The target is a metalloregulator of the ArsR/SmtB family of transcription factors, and the binder is a nanobody.

Target sequence: MQLAPTDVFKSLADDTRLRITLLIASADELCVCELTESLQTSQPKISRHLSLLRSTGLLLDRRQGQWVYYRLHPQLPVWVLNILQQTLAANQQWLADDLQRLQAMPRGPLNQPVCN
Starting binder sequence, the first parent: QVQLVESGGGLVQAGGSLRLSCAASGFLNPGSTMHWYRQAPGKEREWVAAITLLIGYTHYADSVKGRFTISRDNAKNTVYLQMNSLKPEDTAVYYCNVRNWEDEAGPDTYWGQGTQVTVSA

Predicted structure:
């Protein structure tokens, strides 16, 4: 996978998209309901941002039943992964409320979200 | 193809410690997350802890926070679970797991065969 640096930074130059991407980077994958709850933002707005992140090549989605899950694209270059991980490590306070809401969501015994 | 092999289980008295290992063979995507799960007799399998392979962010189930520590050695392709202050309710078969994304077709999920941990009162 080839990603132009400008495309990566343009996609991340939005408060909501950066928060979405960093929350996903902190986890294995997140479903749309986890993102709407964590970010306190409507599902249509979250879905629009997810579509942009996917089309840039930063995220990959999968469907399981009626649920859509998002993760970092498995073919992301290491330099992109390092930017995301260092940003997350250095800015956890900026995400603190979002992370707290995500961690407070009810989960099943396999750490699966209880959505809808 | 990834293979996962757990080791380090055994019998220990309450309050004791054990360290589990999960050795992986094959290619792991650097963006993958390794998990520990456990299953007690007659109960559903439950999630215990996770660590991201590239950056090492850790997450724990509430029941083990402060007692268990997950870590990794990427050079050895191995993840560890240090279990301290063990309780009889920690008795279970412990499994390691990875969802390894090799392409866009979806994740390949791999489980180890498990290692028994028994904590006596």
């Amino acid at each position: 996978m080839q990603l132009a640096p400008t495309d990566v930074f343009k996609s991340l130059a939005d408060d909501t998209r950066l928060r979405i991407t960093l929350l996903i980077a902190s986890a294995d994958e997140l479903c749309v309901c986890e993102l709407t709850e964590s970010l306190q933002t409507s599902q249509p707005k979250i879905s629009r941002h997810l579509s942009l992140l996917r089309s840039t090549g930063l995220l990959l989605d999968r469907r399981q039943g009626q649920w859509v899950y998002y993760r970092l694209h498995p073919q992301l270059p290491v330099w992109v992964l390092n930017i995301l991980q260092q940003t997350l490590a250095a800015n956890q306070q900026w995400l603190a409320d979002d992370l707290q809401r995500l961690q407070a969501m009810p989960r099943g015994p396999l750490n699966q979200p209880v959505c809808n | 193809q990834v293979q996962l092999v757990e080791s380090g289980g055994g019998l220990v008295q309450a309050g004791g410690s054990l360290r589990l290992s999960c050795a992986a063979s094959g290619f792991l995507n650097p963006g993958s997350t390794m998990h520990w799960y456990r299953q007690a007799p007659g109960k559903e399998r439950e999630w215990v802890a996770a660590i991201t392979l590239l950056i090492g962010y850790t997450h724990y189930a509430d029941s083990v926070k402060g007692r268990f520590t997950i870590s990794r050695d990427n050079a050895k392709n191995t993840v560890y679970l240090q279990m301290n202050s063990l309780k009889p309710e920690d008795t279970a078969v412990y499994y390691c797991n990875v969802r390894n994304w090799e392409d866009e077709a979806g994740p390949d999920t791999y489980w180890g065969q498990g290692t028994q941990v028994t904590v006596s009162a």

Every structure and every effect on binding described here is computed, not measured, and may be mistaken. Residues are numbered sequentially along each chain as shown, not by an antibody scheme.

The first candidate carries the edit Y57L. Y57 lies in the binder's CDR2, where its aromatic ring rests against L88, a leucine on a target helix. The Y57L variant, modelled in complex with the target, is seemingly no different as a binder, and the parent stays as it was. The new leucine leans on the target's S26 instead of L88. One modest nonpolar contact replaces another, which may be why little changes.

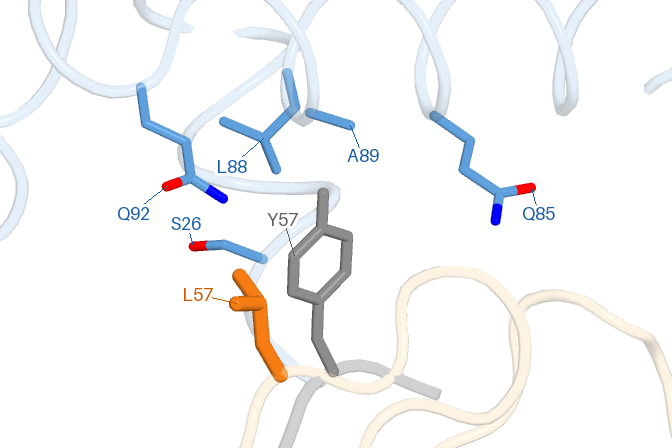
Close-up of Y57L, with the old side chain in gray, the new one in orange and the target's S26, Q85, L88, A89 and Q92 in blue. In every panel, a dashed line is a polar contact in that particular model; the description keeps to bonds found in a majority of the models.

The next candidate carries W101M, in CDR3. In the parent, W101 spreads over three target residues: L60, R71 and P74. If W101M is made, binding to the target is likely to be far poorer, so the edit is dropped. The model offers no placement of M101 that can be trusted, so its contacts cannot be read. Methionine is nonpolar but has no aromatic ring, and the loss of that broad, flat surface is a plausible cause.

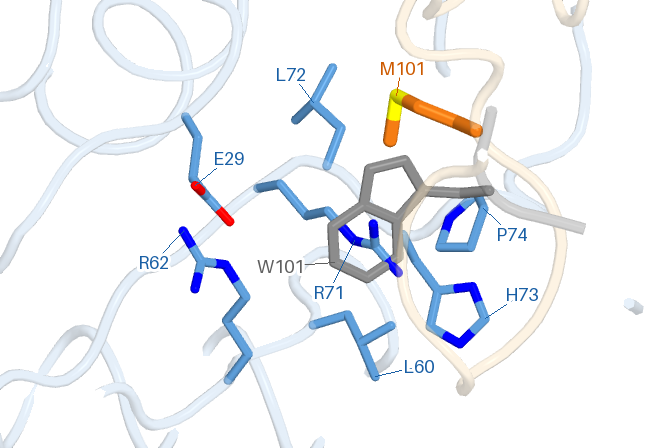
Close-up of W101M near the target's E29, L60, R62, R71, L72, H73 and P74.

Two edits come together in the next candidate: Y57S in CDR2 and E104H in CDR3. Y57 touches the target's L88, while E104 hydrogen-bonds to the target's H73 and lies against it. If the binder is given Y57S and E104H, it will likely bind the target no differently, and neither edit is kept. S57 has only a marginal contact with S26, and H104 turns to L60. Elsewhere the binder's H35 now meets D28, T52 meets A27 and I55 meets S26. These added contacts may make up for those lost, though the pair cannot be separated.

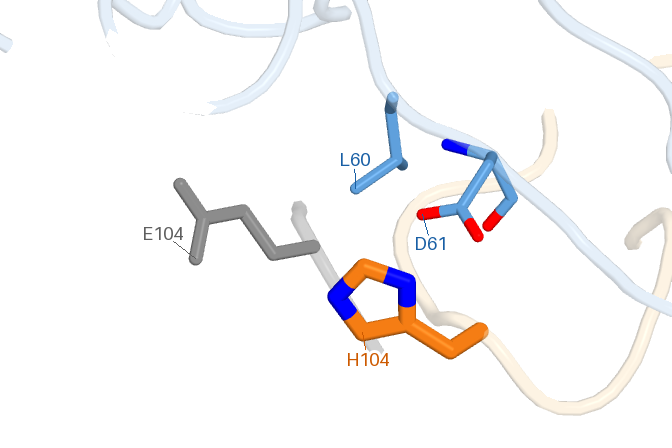
Close-up of E104H, with the old binder laid onto the new pose and the target's L60 and D61 shown.

Another candidate pairs Y57I with R99N. Y57 again sits on the target's L88, and R99, in CDR3, forms a salt bridge with the target's D28. The comment to attach to Y57I with R99N is that, by prediction, the pair seems not to matter for binding; the parent is unchanged. I57 keeps L88 and adds S26, whereas N99 has no lasting contact with the target, and the framework residue R45 lets go of L110. Asparagine is uncharged and cannot form the salt bridge, so the nonpolar contacts of I57 may be offsetting that loss.

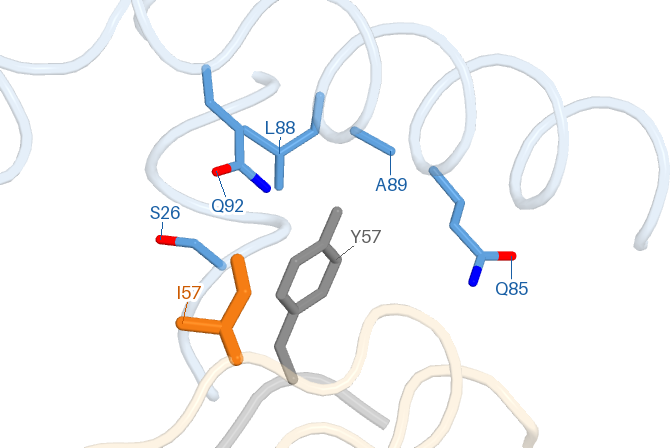
Close-up of Y57I beside the target's S26, Q85, L88, A89 and Q92.

The following candidate has the single edit D103T, in CDR3. D103 is at the margin of the interface, with only a faint contact to the target's P74. Set against the parent, the substitution D103T is predicted to match it, and it is not carried forward. T103 has the same faint contact with P74. A side chain that meets so little of the target probably has little influence in either form.

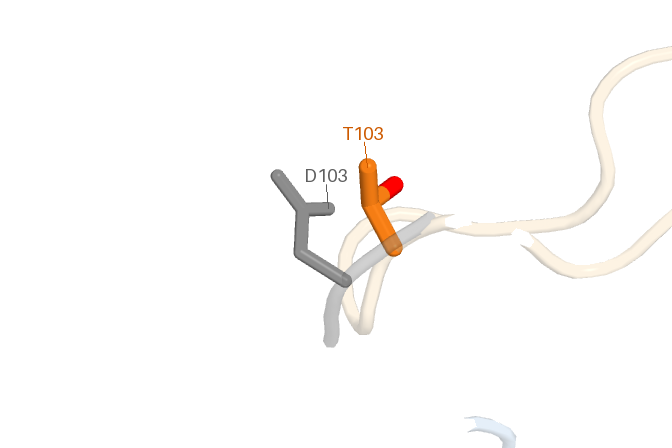
Close-up of D103T, where no target residue is close enough to be drawn.

The edit I55H comes next, in CDR2. The backbone of I55 hydrogen-bonds to the target's Q85, and its side chain rests on the same residue. The I55H variant, modelled in complex with the target, is seemingly a much weaker binder, and the parent is retained. No dependable pose emerges for H55, so its contacts are unknown. Histidine is more polar than isoleucine, which may suit this partly nonpolar helical surface less well.

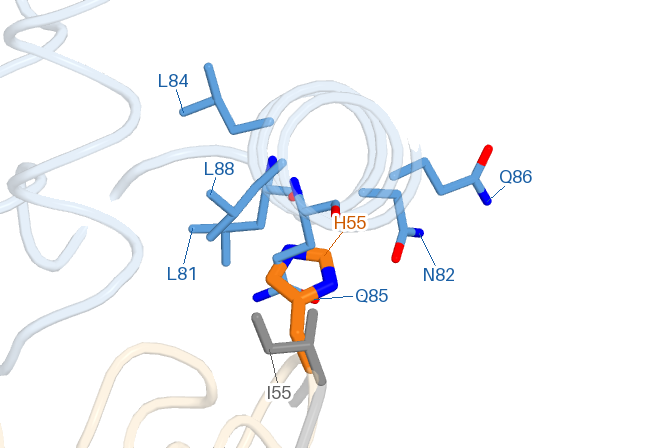
Close-up of I55H, with the variant laid onto the earlier design's pose near the target's L81, N82, L84, Q85, Q86 and L88.

A further candidate carries G31W, in CDR1. G31 has no side chain beyond a hydrogen and only grazes the target's L81. If G31W is made, binding to the target is likely to be comparable, and G31 remains in the parent. W31 gains contact with P74 and L81, but the nearby N29 loses its hydrogen bond to the backbone of P74. The added nonpolar contact and the lost polar one may roughly cancel.

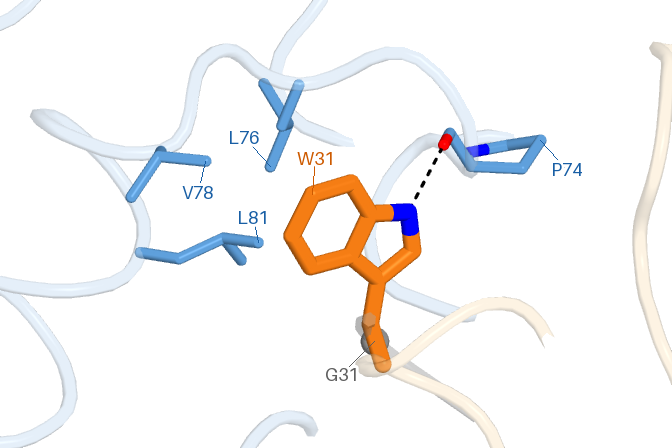
Close-up of G31W near the target's P74, L76, V78 and L81.

Position 55 returns with the edit I55V. As before, I55 uses its backbone to hydrogen-bond to the target's Q85 and its side chain to touch it. If the binder is given I55V, it will likely bind the target better, and the edit is carried into the new parent. V55 touches both Q85 and L88, although the backbone hydrogen bond is no longer seen. The binder's T52 gains A27, and R45 loses L110. Valine is slightly smaller yet still nonpolar, which may let it fit better beside L88.

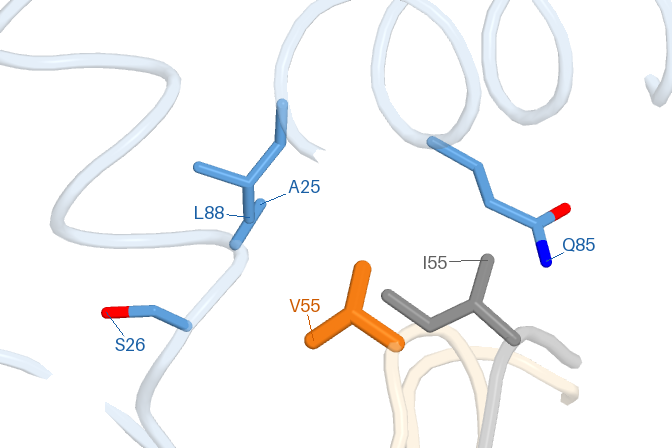
Close-up of I55V beside the target's A25, S26, Q85 and L88.

The candidate built on that parent carries N29L, in CDR1. The side chain of N29 hydrogen-bonds to the backbone of the target's P74. The comment to attach to N29L is that it seems, by prediction, to hurt binding, and the edit is not kept. L29 still rests on P74, but E104 loses both its hydrogen bond to H73 and its contact there. Leucine's side chain cannot hydrogen-bond, so a nonpolar contact may be poor payment for the polar one.

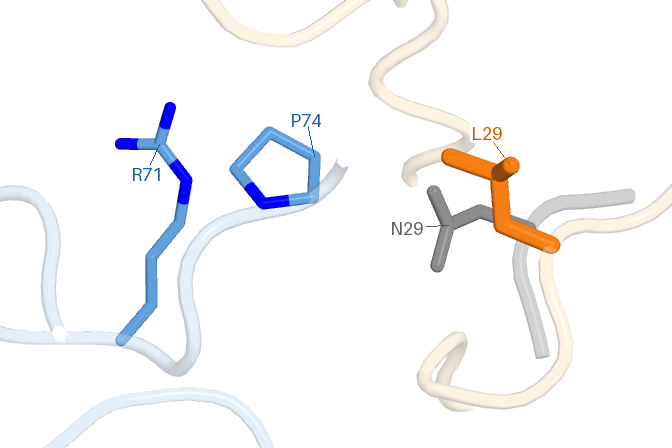
Close-up of N29L beside the target's R71 and P74.

E102I is the next edit, in CDR3. E102 has no lasting contact with the target. Set against the parent, the substitution E102I is predicted to outperform it, and I102 joins the parent. Yet I102 merely grazes P74 and Q75, too little to explain the gain. Removing a negative charge that had no partner on the target is one possible reason.

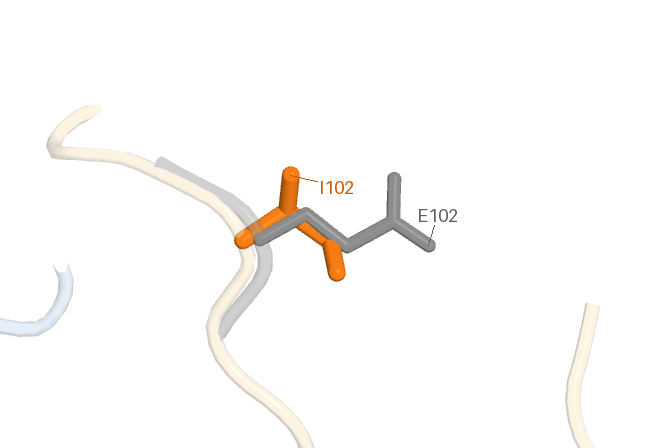
Close-up of E102I, where no target residue is close enough to be drawn.

The next candidate combines T33G in CDR1 with Y57V in CDR2. In this parent, T33 lies against the target's D28, and Y57 touches S26, L88 and L99. The T33G and Y57V variant, modelled in complex with the target, is seemingly a much stronger binder, and both edits enter the parent. G33 has only a slight contact with D28, and V57 keeps S26 and L99 but gives up L88. Around them, V55 gains A25 and S26, and the backbone of T58 gains a hydrogen bond to Q103. Two smaller side chains may let their neighbors settle closer to the target, but the credit cannot be divided between them.

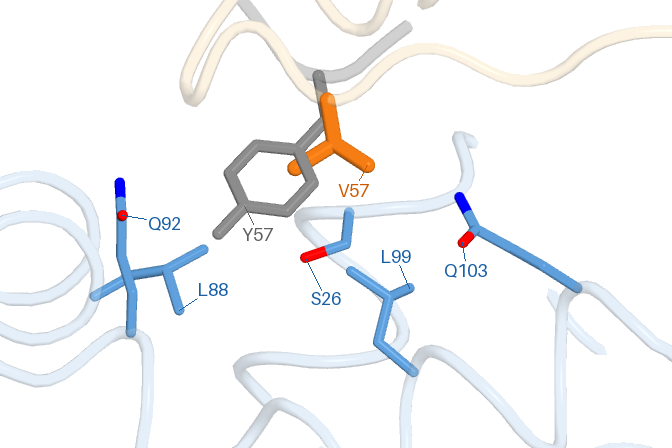
Close-up of Y57V near the target's S26, L88, Q92, L99 and Q103.

Another pair follows: G33Y in CDR1 and R99H in CDR3. G33 only skims the target's D28. R99 forms salt bridges with D28 and E29, though it also lies near the like-charged R62. If G33Y and R99H are made, binding to the target is likely to be far poorer, and both are discarded. Y33 meets A27 and D28, while H99 has just a weak contact with D28. L54 gains a backbone hydrogen bond to Q85, but H35 loses its hydrogen bond to D28, and V55 loses A25 and S26. The bulk of tyrosine may be displacing these neighbors, though this pair alone cannot show which edit does the harm.

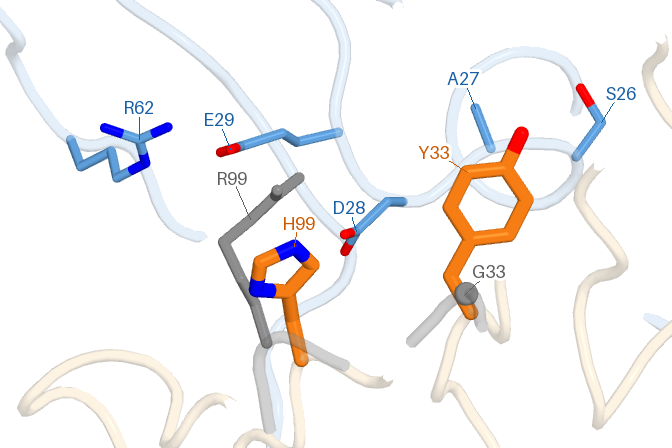
Close-up of R99H and G33Y near the target's S26, A27, D28, E29 and R62.

The edits N29S and V57F are now tried together. N29 hydrogen-bonds to the backbone of the target's P74, and V57 lies against S26 and L99. If the binder is given N29S and V57F, it will likely bind the target much worse, so the parent stands. S29 hydrogen-bonds to R71 instead, and F57 reaches S26, L88, Q92 and L99. L54 gains a backbone hydrogen bond to Q85 and P107 gains R62, but V55 loses A25, T58 loses its backbone hydrogen bond to Q103, and H59 loses Q103. The larger phenylalanine may win its own contacts at its neighbors' expense, but the share due to each edit is unknown.

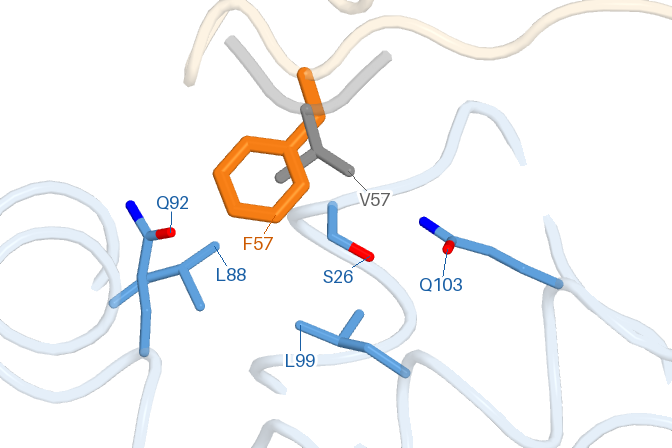
Close-up of V57F near the target's S26, L88, Q92, L99 and Q103.

Position 102 is edited again, with I102H. I102 only grazes the target's P74 and Q75. The comment to attach to I102H is that it seems, by prediction, not to matter for binding, and isoleucine stays. H102 has a similarly faint contact with Q75 alone. With so little of either side chain meeting the target, its exact shape may count for little.

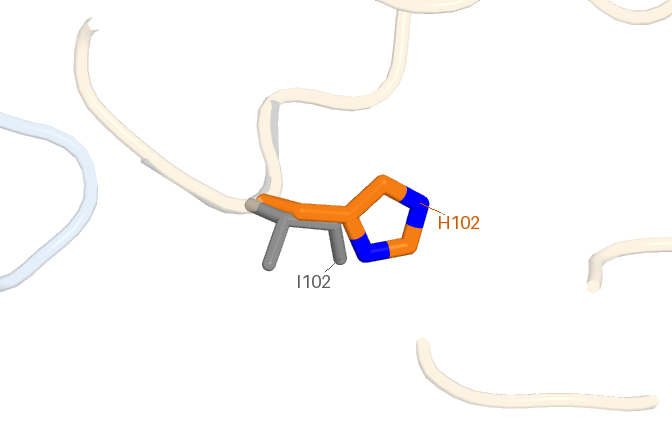
Close-up of I102H, where no target residue is close enough to be drawn.

The next candidate carries G31E, in CDR1. G31 makes only slight contacts with the target's D28, R71 and L72. Set against the parent, the substitution G31E is predicted to underperform it, and glycine is kept. E31 forms a salt bridge with R71 and touches L72, P74 and L81, but P30 loses L81 and V55 loses S26. The new charge pair apparently does not repay those losses, perhaps because a charged side chain sits poorly among nonpolar neighbors.

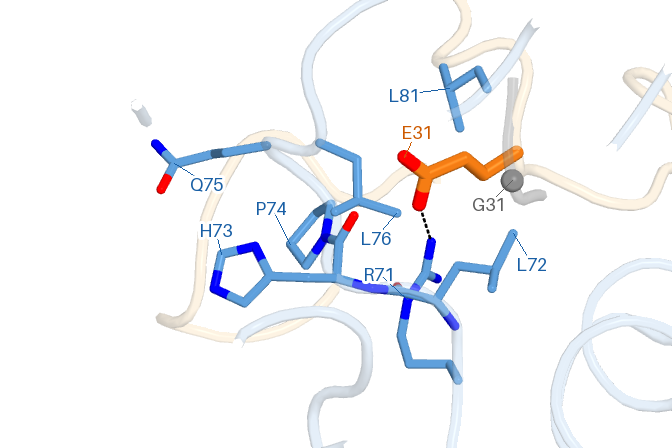
Close-up of G31E near the target's R71, L72, H73, P74, Q75, L76 and L81.

G33Y is then tried alone, with R99 left in place. G33 still only skims the target's D28. The G33Y variant, modelled in complex with the target, is seemingly a much weaker binder, and the parent keeps its glycine. Y33 again meets A27 and D28, while H35 loses its hydrogen bond to D28 and V55 loses A25 and S26. Tyrosine at 33 is therefore enough by itself for a large predicted loss, probably because its size disturbs the better-placed residues around it.

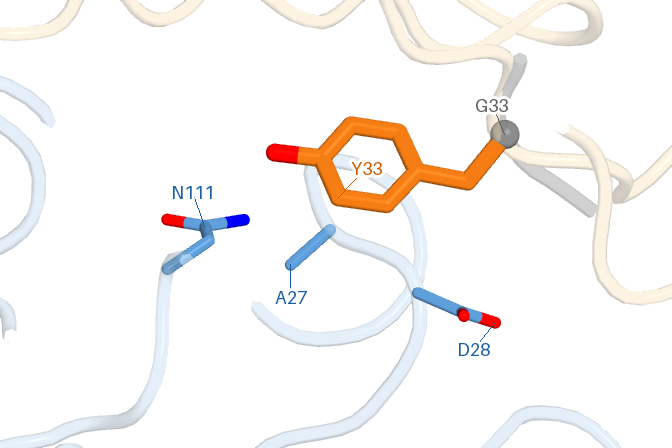
Close-up of G33Y beside the target's A27, D28 and N111.

The last candidate joins L54P and T58S, both in CDR2. L54 lies on the target's L81 and Q85, and the backbone of T58 hydrogen-bonds to Q103. If L54P and T58S are made, binding to the target is likely to be far poorer, and neither is kept. P54 has only weak contact with L81 and Q85, and S58 has no lasting contact. N29 also loses its hydrogen bond to P74, and V55 loses A25 and S26. Proline is smaller than leucine and offers less nonpolar surface, which may contribute, but the two edits are not separated.

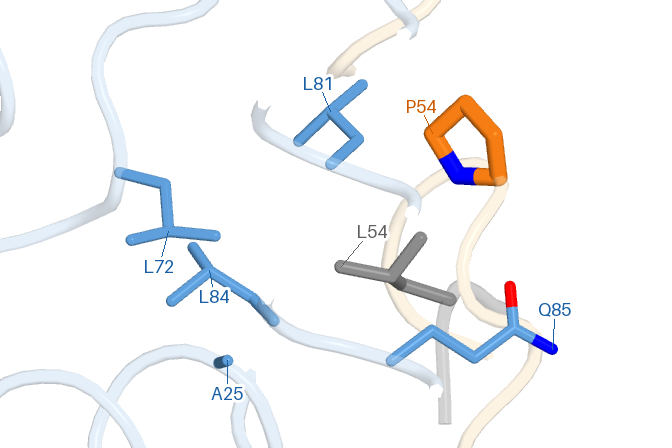
Close-up of L54P near the target's A25, L72, L81, L84 and Q85.

The best design overall is thus the parent carrying T33G, I55V, Y57V and E102I, predicted to bind far better than the starting nanobody.

Final binder sequence: QVQLVESGGGLVQAGGSLRLSCAASGFLNPGSGMHWYRQAPGKEREWVAAITLLVGVTHYADSVKGRFTISRDNAKNTVYLQMNSLKPEDTAVYYCNVRNWIDEAGPDTYWGQGTQVTVSA

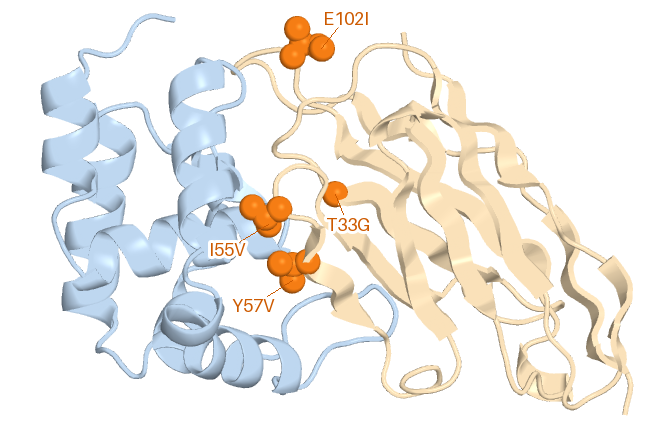
The whole final complex, with the target in pale blue, the binder in pale orange and the side chains that differ from the start as orange spheres.

What this target wants from a binder, as far as the predictions go, is a close-fitting CDR2 against its helices. They favor a compact nonpolar side chain at 55, where valine can meet A25, S26, Q85 and L88; histidine there is predicted to be very costly. At 57, several side chains serve about equally well in the starting design, but valine arrives with the large gain and phenylalanine with a large loss, each alongside another edit. Leucine at 54 suits L81 and Q85, and proline is best avoided, with the doubt that it was tried only together with T58S.

In CDR1, the predictions favor glycine at 33 and warn clearly against tyrosine. At 29 they favor a side chain that can hydrogen-bond to the backbone of P74, as asparagine does, over leucine. Position 31 tolerates tryptophan in the starting design, but glutamate is predicted to hurt in a later one, even with a salt bridge to R71.

In CDR3, the predictions favor tryptophan at 101, whose broad aromatic face covers L60, R62, R71 and P74. Arginine at 99 pairs sensibly with the acidic D28 and E29, yet its loss alongside Y57I costs nothing visible, so its importance is unsettled. Glutamate at 104 suits H73, though histidine is tolerated alongside Y57S. Positions 102 and 103 lie at the edge: isoleucine or histidine at 102 is favored over glutamate, and 103 seems indifferent to the one change tried.

The framework residues Y37 and W47 also hold the loop around P109, L110 and N111, but no edit tests them. The broader lesson is that an added contact is not a gain in itself: the predictions repeatedly mark down a larger side chain that touches more of the target while its neighbors lose their hold.